Scientist: The target is an SHSP domain-containing protein from a Bacteroidota bacterium.

Target sequence: MQTETVEKKTMQSIVPAVNILETPVSYIVSLDIPGAAKESIKANIENNTLIVAATIAENLETANIEGRYYREFSLGGDIDVQTVDAQYNLGVLTVTLNKKLQYLPKQIQIK

Starting binder: SRAELLKEAEALEAENEELKAEYEALENPTKELGAMIGANAYLVKVLIKEIKEMSPSEEEEKQELVDYFKEQVKELRAELAARQ

Co-folded model of the target and the binder:
């Protein structure tokens, strides 16, 4: 005998769509997580892995759908993990990952 | 010298604060521009700390970084001006 309540509570992890942009000093990771509850958004770095998780806002309970976003990224050694910034706006989580100073271009082109 | 490098880097720190204020005044800023300004500001602060603690053998490397951030400030100012 199965209950729908158990299946509804555990049914879905959504892998968010991602765009990664590199600048000379950083990486900008944009994750599409529409409907995420802002207070549930977690962006943490553990063992050189960026872990992003969020729950989808309440309206899914009234539709008997439970869901969350989950994604992991392996980070290169050129990332300064102490300075990660994350901002959520209009359904997009933007995570900015600064490069370490020692991995910036060392040589300046001489004219 | 260490003193000359610190003077240059501290000037860059002040310029980065001006860039932040200009960026925040933009009506439609891009996330790329904001991330570059923020990262530059933070990295110049790290560079200042490293210059204070550097050995003499590191001076050339720190000068190259100061020159790099001088160029970045020029590029960011041009980008901000273009977005008037």
């Amino acid at each position: 005998m199965q209950t729908e309540t158990v299946e509804k509570k555990t049914m879905q992890s959504i892998v968010p769509a991602v765009n990664i942009l590199e600048t000379p000093v950083s990486y900008i990771v944009s994750l599409d997580i529409p409907g995420a509850a802002k207070e549930s958004i977690k962006a943490n770095i553990e063992n050189n892995t960026l872990i992003v998780a969020a729950t989808i806002a309440e309206n899914l309970e009234t539709a008997n759908i439970e869901g969350r976003y989950y994604r992991e990224f392996s980070l290169g050694g050129d990332i300064d993990v102490q300075t990660v910034d994350a901002q959520y706006n209009l359904g997009v989580l933007t995570v900015t990952l600064n490069k370490k100073l020692q991995y910036l271009p060392k040589q300046i082109q001489i004219k | 010298s260490r003193a000359e490098l610190l003077k240059e880097a501290e000037a860059l720190e002040a310029e980065n604060e001006e860039l932040k204020a200009e960026y925040e005044a933009l009506e439609n800023p891009t996330k790329e521009l904001g991330a570059m300004i923020g990262a530059n500001a933070y990295l110049v602060k790290v560079l200042i700390k490293e210059i204070k603690e550097m050995s003499p053998s590191e001076e050339e490397e720190k000068q190259e970084l100061v020159d790099y951030f001088k160029e970045q400030v020029k590029e960011l100012r041009a980008e901000l001006a273009a977005r008037q």

All structures and binding outcomes here are computed, not measured.

The first step is E8Q, in the binder's first helix, where Glu8 has no steady contact with the target. True or false: predicted binding changes very little.

Colleague: True. Gln8 makes no steady contact either, so removing this charge probably goes unnoticed at the interface. The starting binder remains the parent sequence, the one each mutation is made in and compared with.

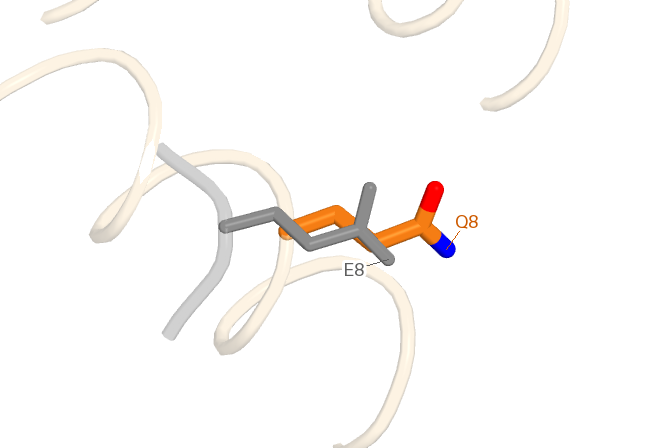
Close-up of E8Q, with the old side chain gray and the new one orange; target residues would be blue, but none is close enough to draw. In every panel, a dashed line is a polar contact in that particular model; a bond that most other predictions lack is treated as absent in the text.

Scientist: Glu50, in the binder's second helix, only grazes the target's Leu101. How would E50A change engagement with the target?

Colleague: It weakens predicted engagement sharply, leaving no reliable bound arrangement. So light a contact doesn't explain so large a loss. We keep Glu50.

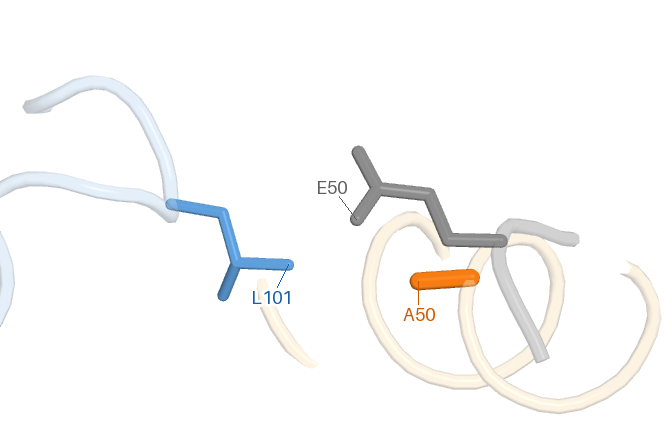
E50A beside the target's Leu101.

Scientist: Tyr42, in the same helix, hydrogen-bonds to the target's Asp80 and rests against Thr83. Would the Y42S variant bind weaker than the parent sequence, or stronger?

Colleague: Stronger, the predictions say. Ser42 keeps the Thr83 contact without the hydrogen bond. The binder's Leu43 trades the target's Val25 for Asn98, its Val46 reaches Leu101, and its Glu61 loses a salt bridge to Lys106. Removing the bulky ring may let the helix settle closer to Leu101. Y42S joins the parent sequence.

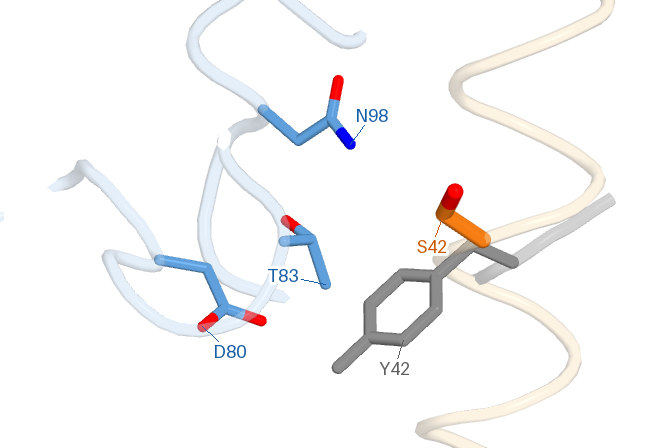
Y42S with the target's Asp80, Thr83 and Asn98.

Scientist: The binder's Val46 now sits against the target's Leu101. Is binding gained or reduced with V46A?

Colleague: Reduced, in the prediction, and the complex can't be modelled with confidence. Alanine is probably too short to cover that hydrophobic leucine. Val46 stays.

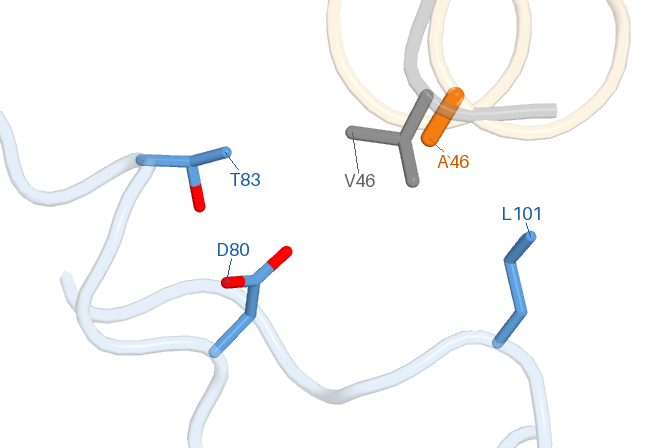
V46A with the target's Asp80, Thr83 and Leu101.

Scientist: Tyr68, in the binder's third helix, lies against the target's Val25, Leu104 and Pro105. Does Y68V raise, lower or preserve binding?

Colleague: It raises predicted binding, although Val68 only brushes those residues. Elsewhere, the binder's Lys31 gains a contact with the target's Asn89, Met36 with Ile28, and Leu43 with Val25. Lys31 loses a hydrogen bond to Ser30, while the binder's Ala39 leaves Val25 and Ser42 leaves Thr83. Perhaps the smaller side chain lets the whole binder reseat. Y68V is carried forward.

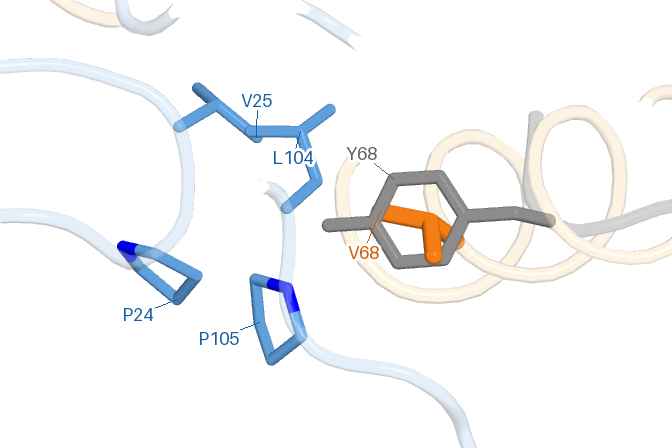
Y68V with the target's Pro24, Val25, Leu104 and Pro105.

Scientist: Ala35, in the second helix, touches Ile28 on a target strand. If the binder carried A35V, would binding get stronger?

Colleague: No, it is expected to weaken. Val35 touches both Ile28 and Thr96, but the binder's Met36 loses its contact with Ile28. The branched side chain may hold the helix away from the strands, so Ala35 stays.

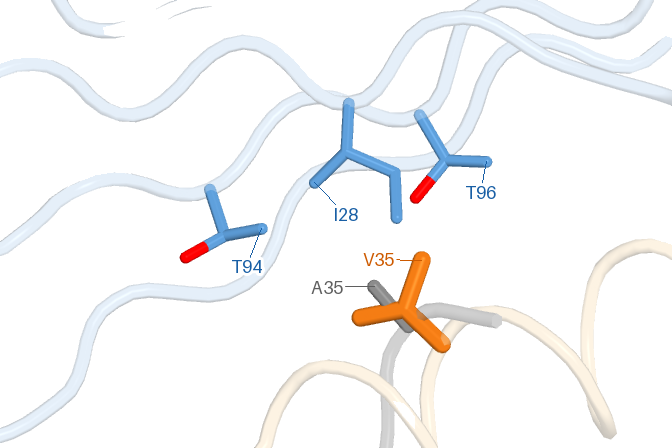
A35V with the target's Ile28, Thr94 and Thr96.

Scientist: The binder's Leu43 nestles against the target's Val25, Asn98 and Leu101. True or false: L43W changes binding very little.

Colleague: False; predicted binding deteriorates badly, and no dependable complex emerges. Tryptophan is hydrophobic too, but its large, rigid rings probably can't fit where leucine does. We keep Leu43.

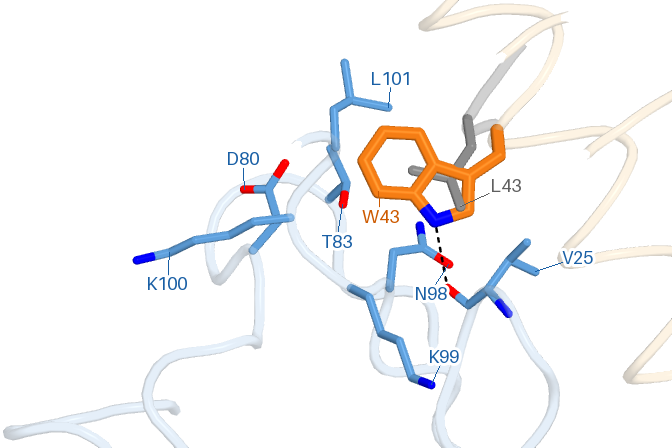
L43W with target residues including Val25, Asn98 and Leu101.

Scientist: Leu65, in the binder's third helix, contacts the target's Leu101 and Leu104. How would L65F change engagement?

Colleague: It weakens modelled engagement. Phe65 touches Leu101 and Gln102 but misses Leu104, and the binder's Leu43 comes off Leu101. The binder's Ser42 gains a hydrogen bond to Asn98 and its Glu64 a salt bridge to Lys106, but these apparently can't make up for the disturbed hydrophobic cluster. Leu65 stays.

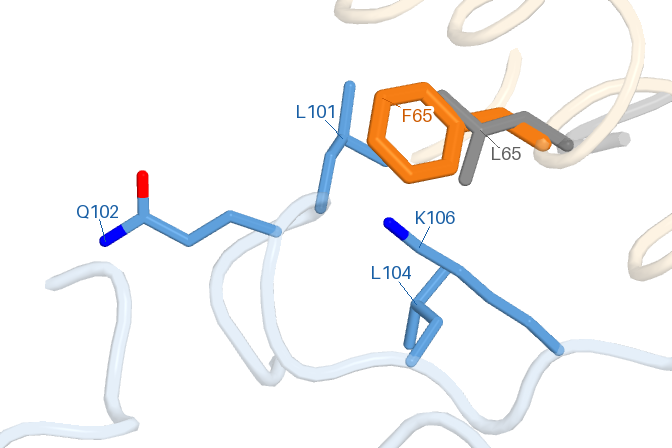
L65F with the target's Leu101, Gln102, Leu104 and Lys106.

Scientist: Lys31, early in the binder's second helix, leans on the target's Asn89 and Val92. Would the K31L variant bind weaker or stronger?

Colleague: Probably neither; the predictions are roughly equal. Leu31 touches the same residues, suggesting that it can stand in for lysine's hydrocarbon stem and that the positive charge adds little. The parent sequence is unchanged.

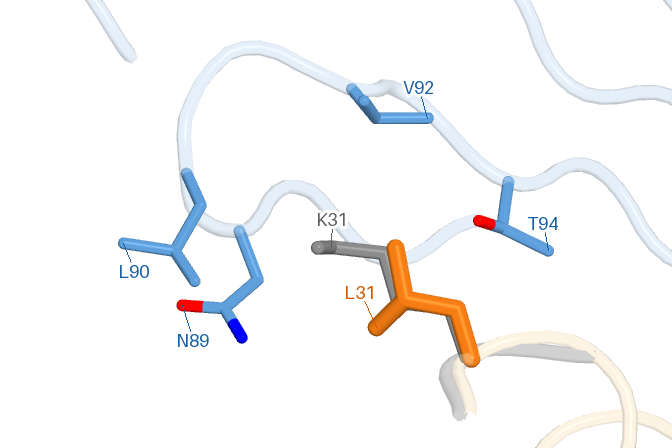
K31L with the target's Asn89, Leu90, Val92 and Thr94.

Scientist: With the binder's Lys31 still against Asn89 and Val92, is binding gained or reduced with K31D?

Colleague: Gained, and by a large predicted margin. Asp31 gives up that packing and hydrogen-bonds to the target's Asn89. Its short carboxylate seems well placed to accept a bond from the asparagine amide, which lysine and leucine didn't form. K31D enters the parent sequence.

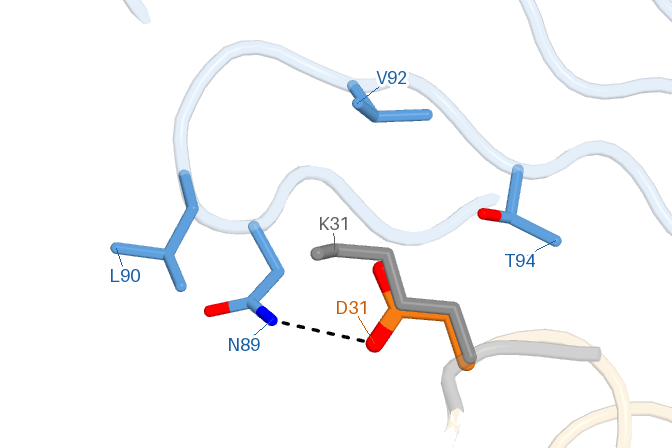
K31D with the target's Asn89, Leu90, Val92 and Thr94.

Scientist: Back to the binder's Ala35, resting on the target's Ile28. Does A35F raise, lower or preserve binding?

Colleague: It lowers predicted binding steeply. Phe35 reaches Ile28, Gln87 and Thr94, while the binder's Met36 gains a contact with Leu21 and its Ser42 a hydrogen bond to Asn98. However, Asp31 loses its bond to the target's Asn89. As with valine, added bulk probably displaces the helix, so Ala35 remains.

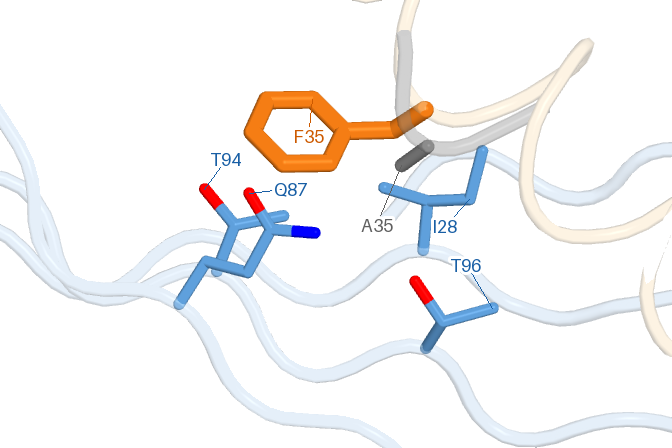
A35F with the target's Ile28, Gln87, Thr94 and Thr96.

Scientist: Val46 touches the target's Leu101. If the binder carried V46I, would binding get stronger?

Colleague: No, computed binding stays about the same. Ile46 makes the same contact. Valine appears large enough to cover Leu101, where alanine falls short, and an extra carbon adds little. We keep Val46.

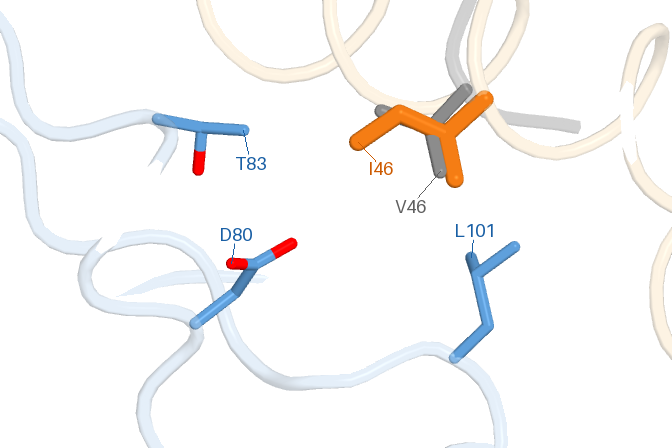
V46I with the target's Asp80, Thr83 and Leu101.

Scientist: The binder's Glu50 now lies against the target's Leu101. True or false: E50V changes binding very little.

Colleague: False; predicted binding deteriorates. Val50 still touches Leu101, but the binder's Leu43 no longer does. Since alanine also fares poorly, glutamate's length or charge may help position this helix, though the contacts don't say which. Glu50 stays.

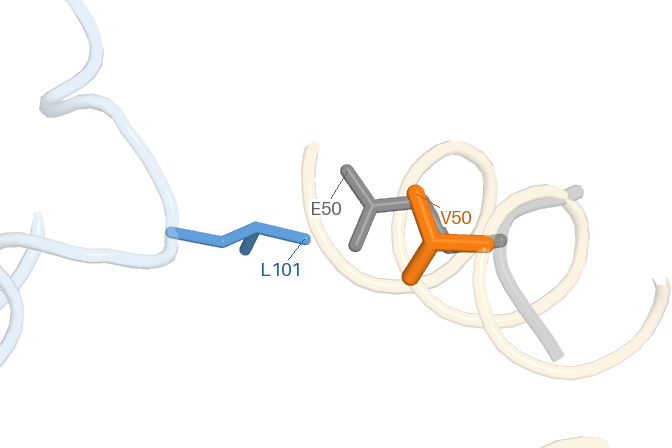
E50V beside the target's Leu101.

Scientist: Glu64, in the binder's third helix, rests against the target's Lys106. How would E64D change engagement?

Colleague: It leaves predicted engagement essentially unchanged. Asp64 keeps the contact and the negative charge, so length seems to matter little beside this flexible lysine. The parent sequence retains Glu64.

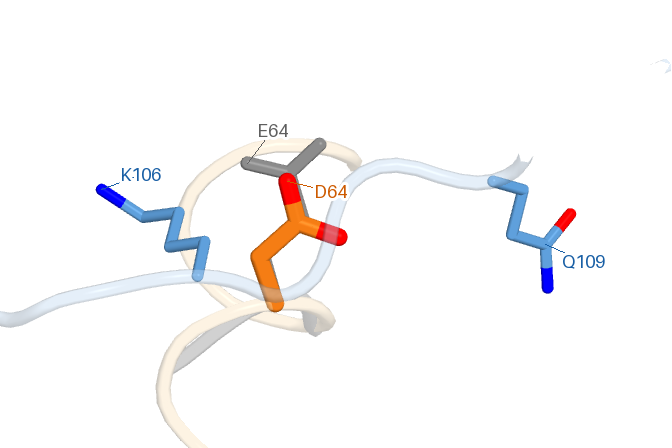
E64D with the target's Lys106 and Gln109.

Scientist: Met36, in the binder's second helix, just skims the target's Leu21, Thr23 and Ile28. Would the M36F variant bind weaker or stronger?

Colleague: Weaker, most likely, according to the prediction. Phe36 settles against Thr23 alone. A rigid ring may adapt to this strand surface less well than flexible methionine does. Met36 stays.

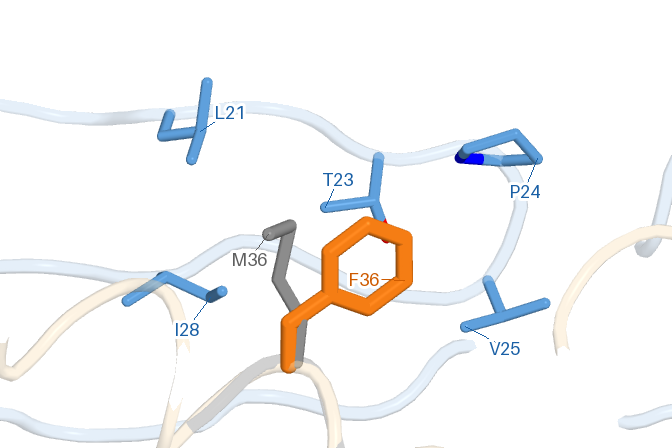
M36F with target residues including Leu21, Thr23 and Ile28.

Scientist: The binder's Asp31 hydrogen-bonds to the target's Asn89. Is binding gained or reduced with D31V?

Colleague: Reduced, in the model. Val31 touches Thr94 instead, and its side chain can't form a hydrogen bond. Together with the lysine and leucine results, that suggests the polar pairing is worth more here than packing. We keep Asp31.

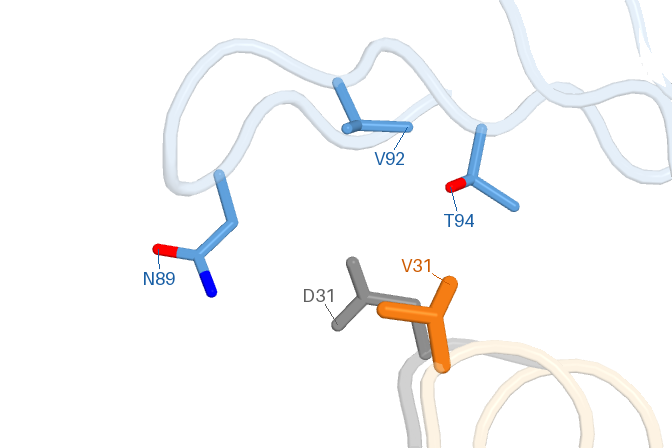
D31V with the target's Asn89, Val92 and Thr94.

Scientist: The binder's Leu43 still meets the target's Val25, Asn98 and Leu101. Does L43E raise, lower or preserve binding?

Colleague: It lowers predicted binding drastically, and the binder's placement becomes uncertain. Burying a charge against valine and leucine is probably costly. Given the tryptophan result, this position seems to need both moderate size and a nonpolar surface. Leu43 stays.

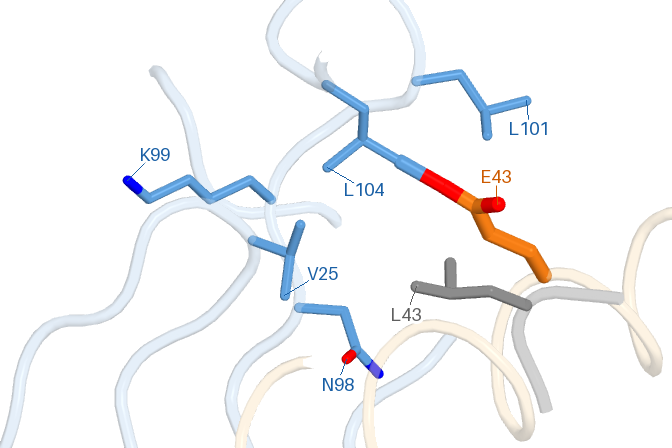
L43E with target residues including Val25, Asn98 and Leu101.

Scientist: Glu60, in the third helix, has no lasting contact with the target. If the binder carried E60D, would binding get stronger?

Colleague: No, it is predicted to stay about the same. Asp60 also makes no steady contact, so shortening the side chain presumably leaves the interface alone. Glu60 is retained.

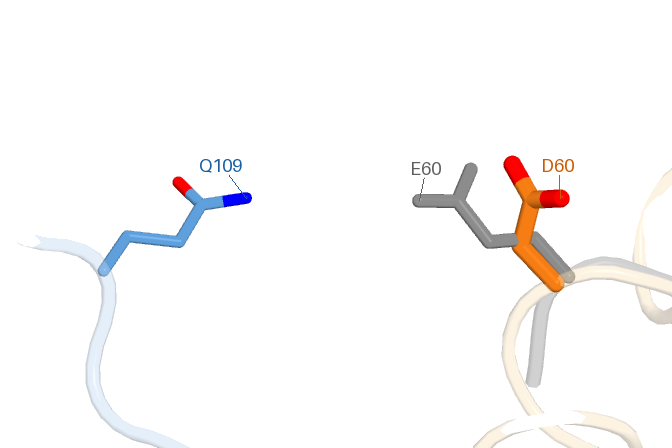
E60D with the target's Gln109.

Scientist: Which design comes out best overall?

Colleague: The one carrying K31D+Y42S+Y68V. It is predicted to bind far better than the starting binder, and its interface is modelled with confidence.

Final binder: SRAELLKEAEALEAENEELKAEYEALENPTDELGAMIGANASLVKVLIKEIKEMSPSEEEEKQELVDVFKEQVKELRAELAARQ

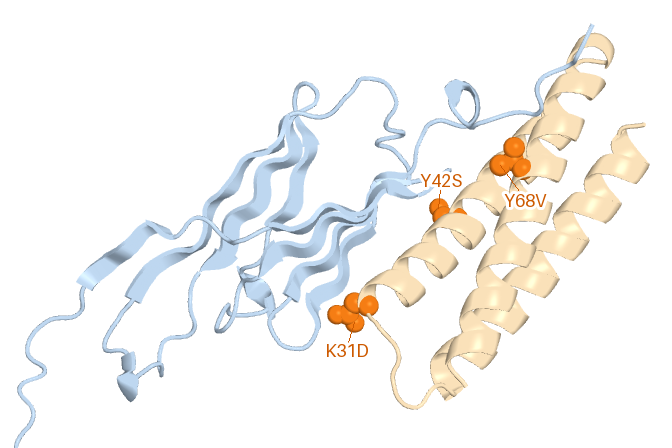
The whole final complex, with the target pale blue, the binder pale orange and the side chains changed by K31D+Y42S+Y68V as orange spheres.

Scientist: What does this target want from a binder?

Colleague: The predictions favor a close-fitting, mostly hydrophobic cluster around the target's Leu101, extending to Val25 and Leu104. The binder's Leu43, Val46, Leu47, Glu50, Leu65 and Phe69 supply it. Leucine is preferred at 43 and 65, valine or isoleucine at 46, and glutamate at 50.

Along the target's strands, they favor aspartate at binder position 31 to hydrogen-bond with Asn89, a small alanine at 35 against Ile28, and methionine over phenylalanine at 36. Serine at 42 and valine at 68 both do better than tyrosine. At the edge, the binder's Glu61 forms a salt bridge with the target's Lys106, and either acidic residue serves at 64. Binder positions 8 and 60 tolerate the conservative swaps tried.

The predictions argue against extra bulk at binder positions 35, 36, 43 and 65, a negative charge at 43, and shorter side chains at 46 or 50, even when a mutation brings new contacts.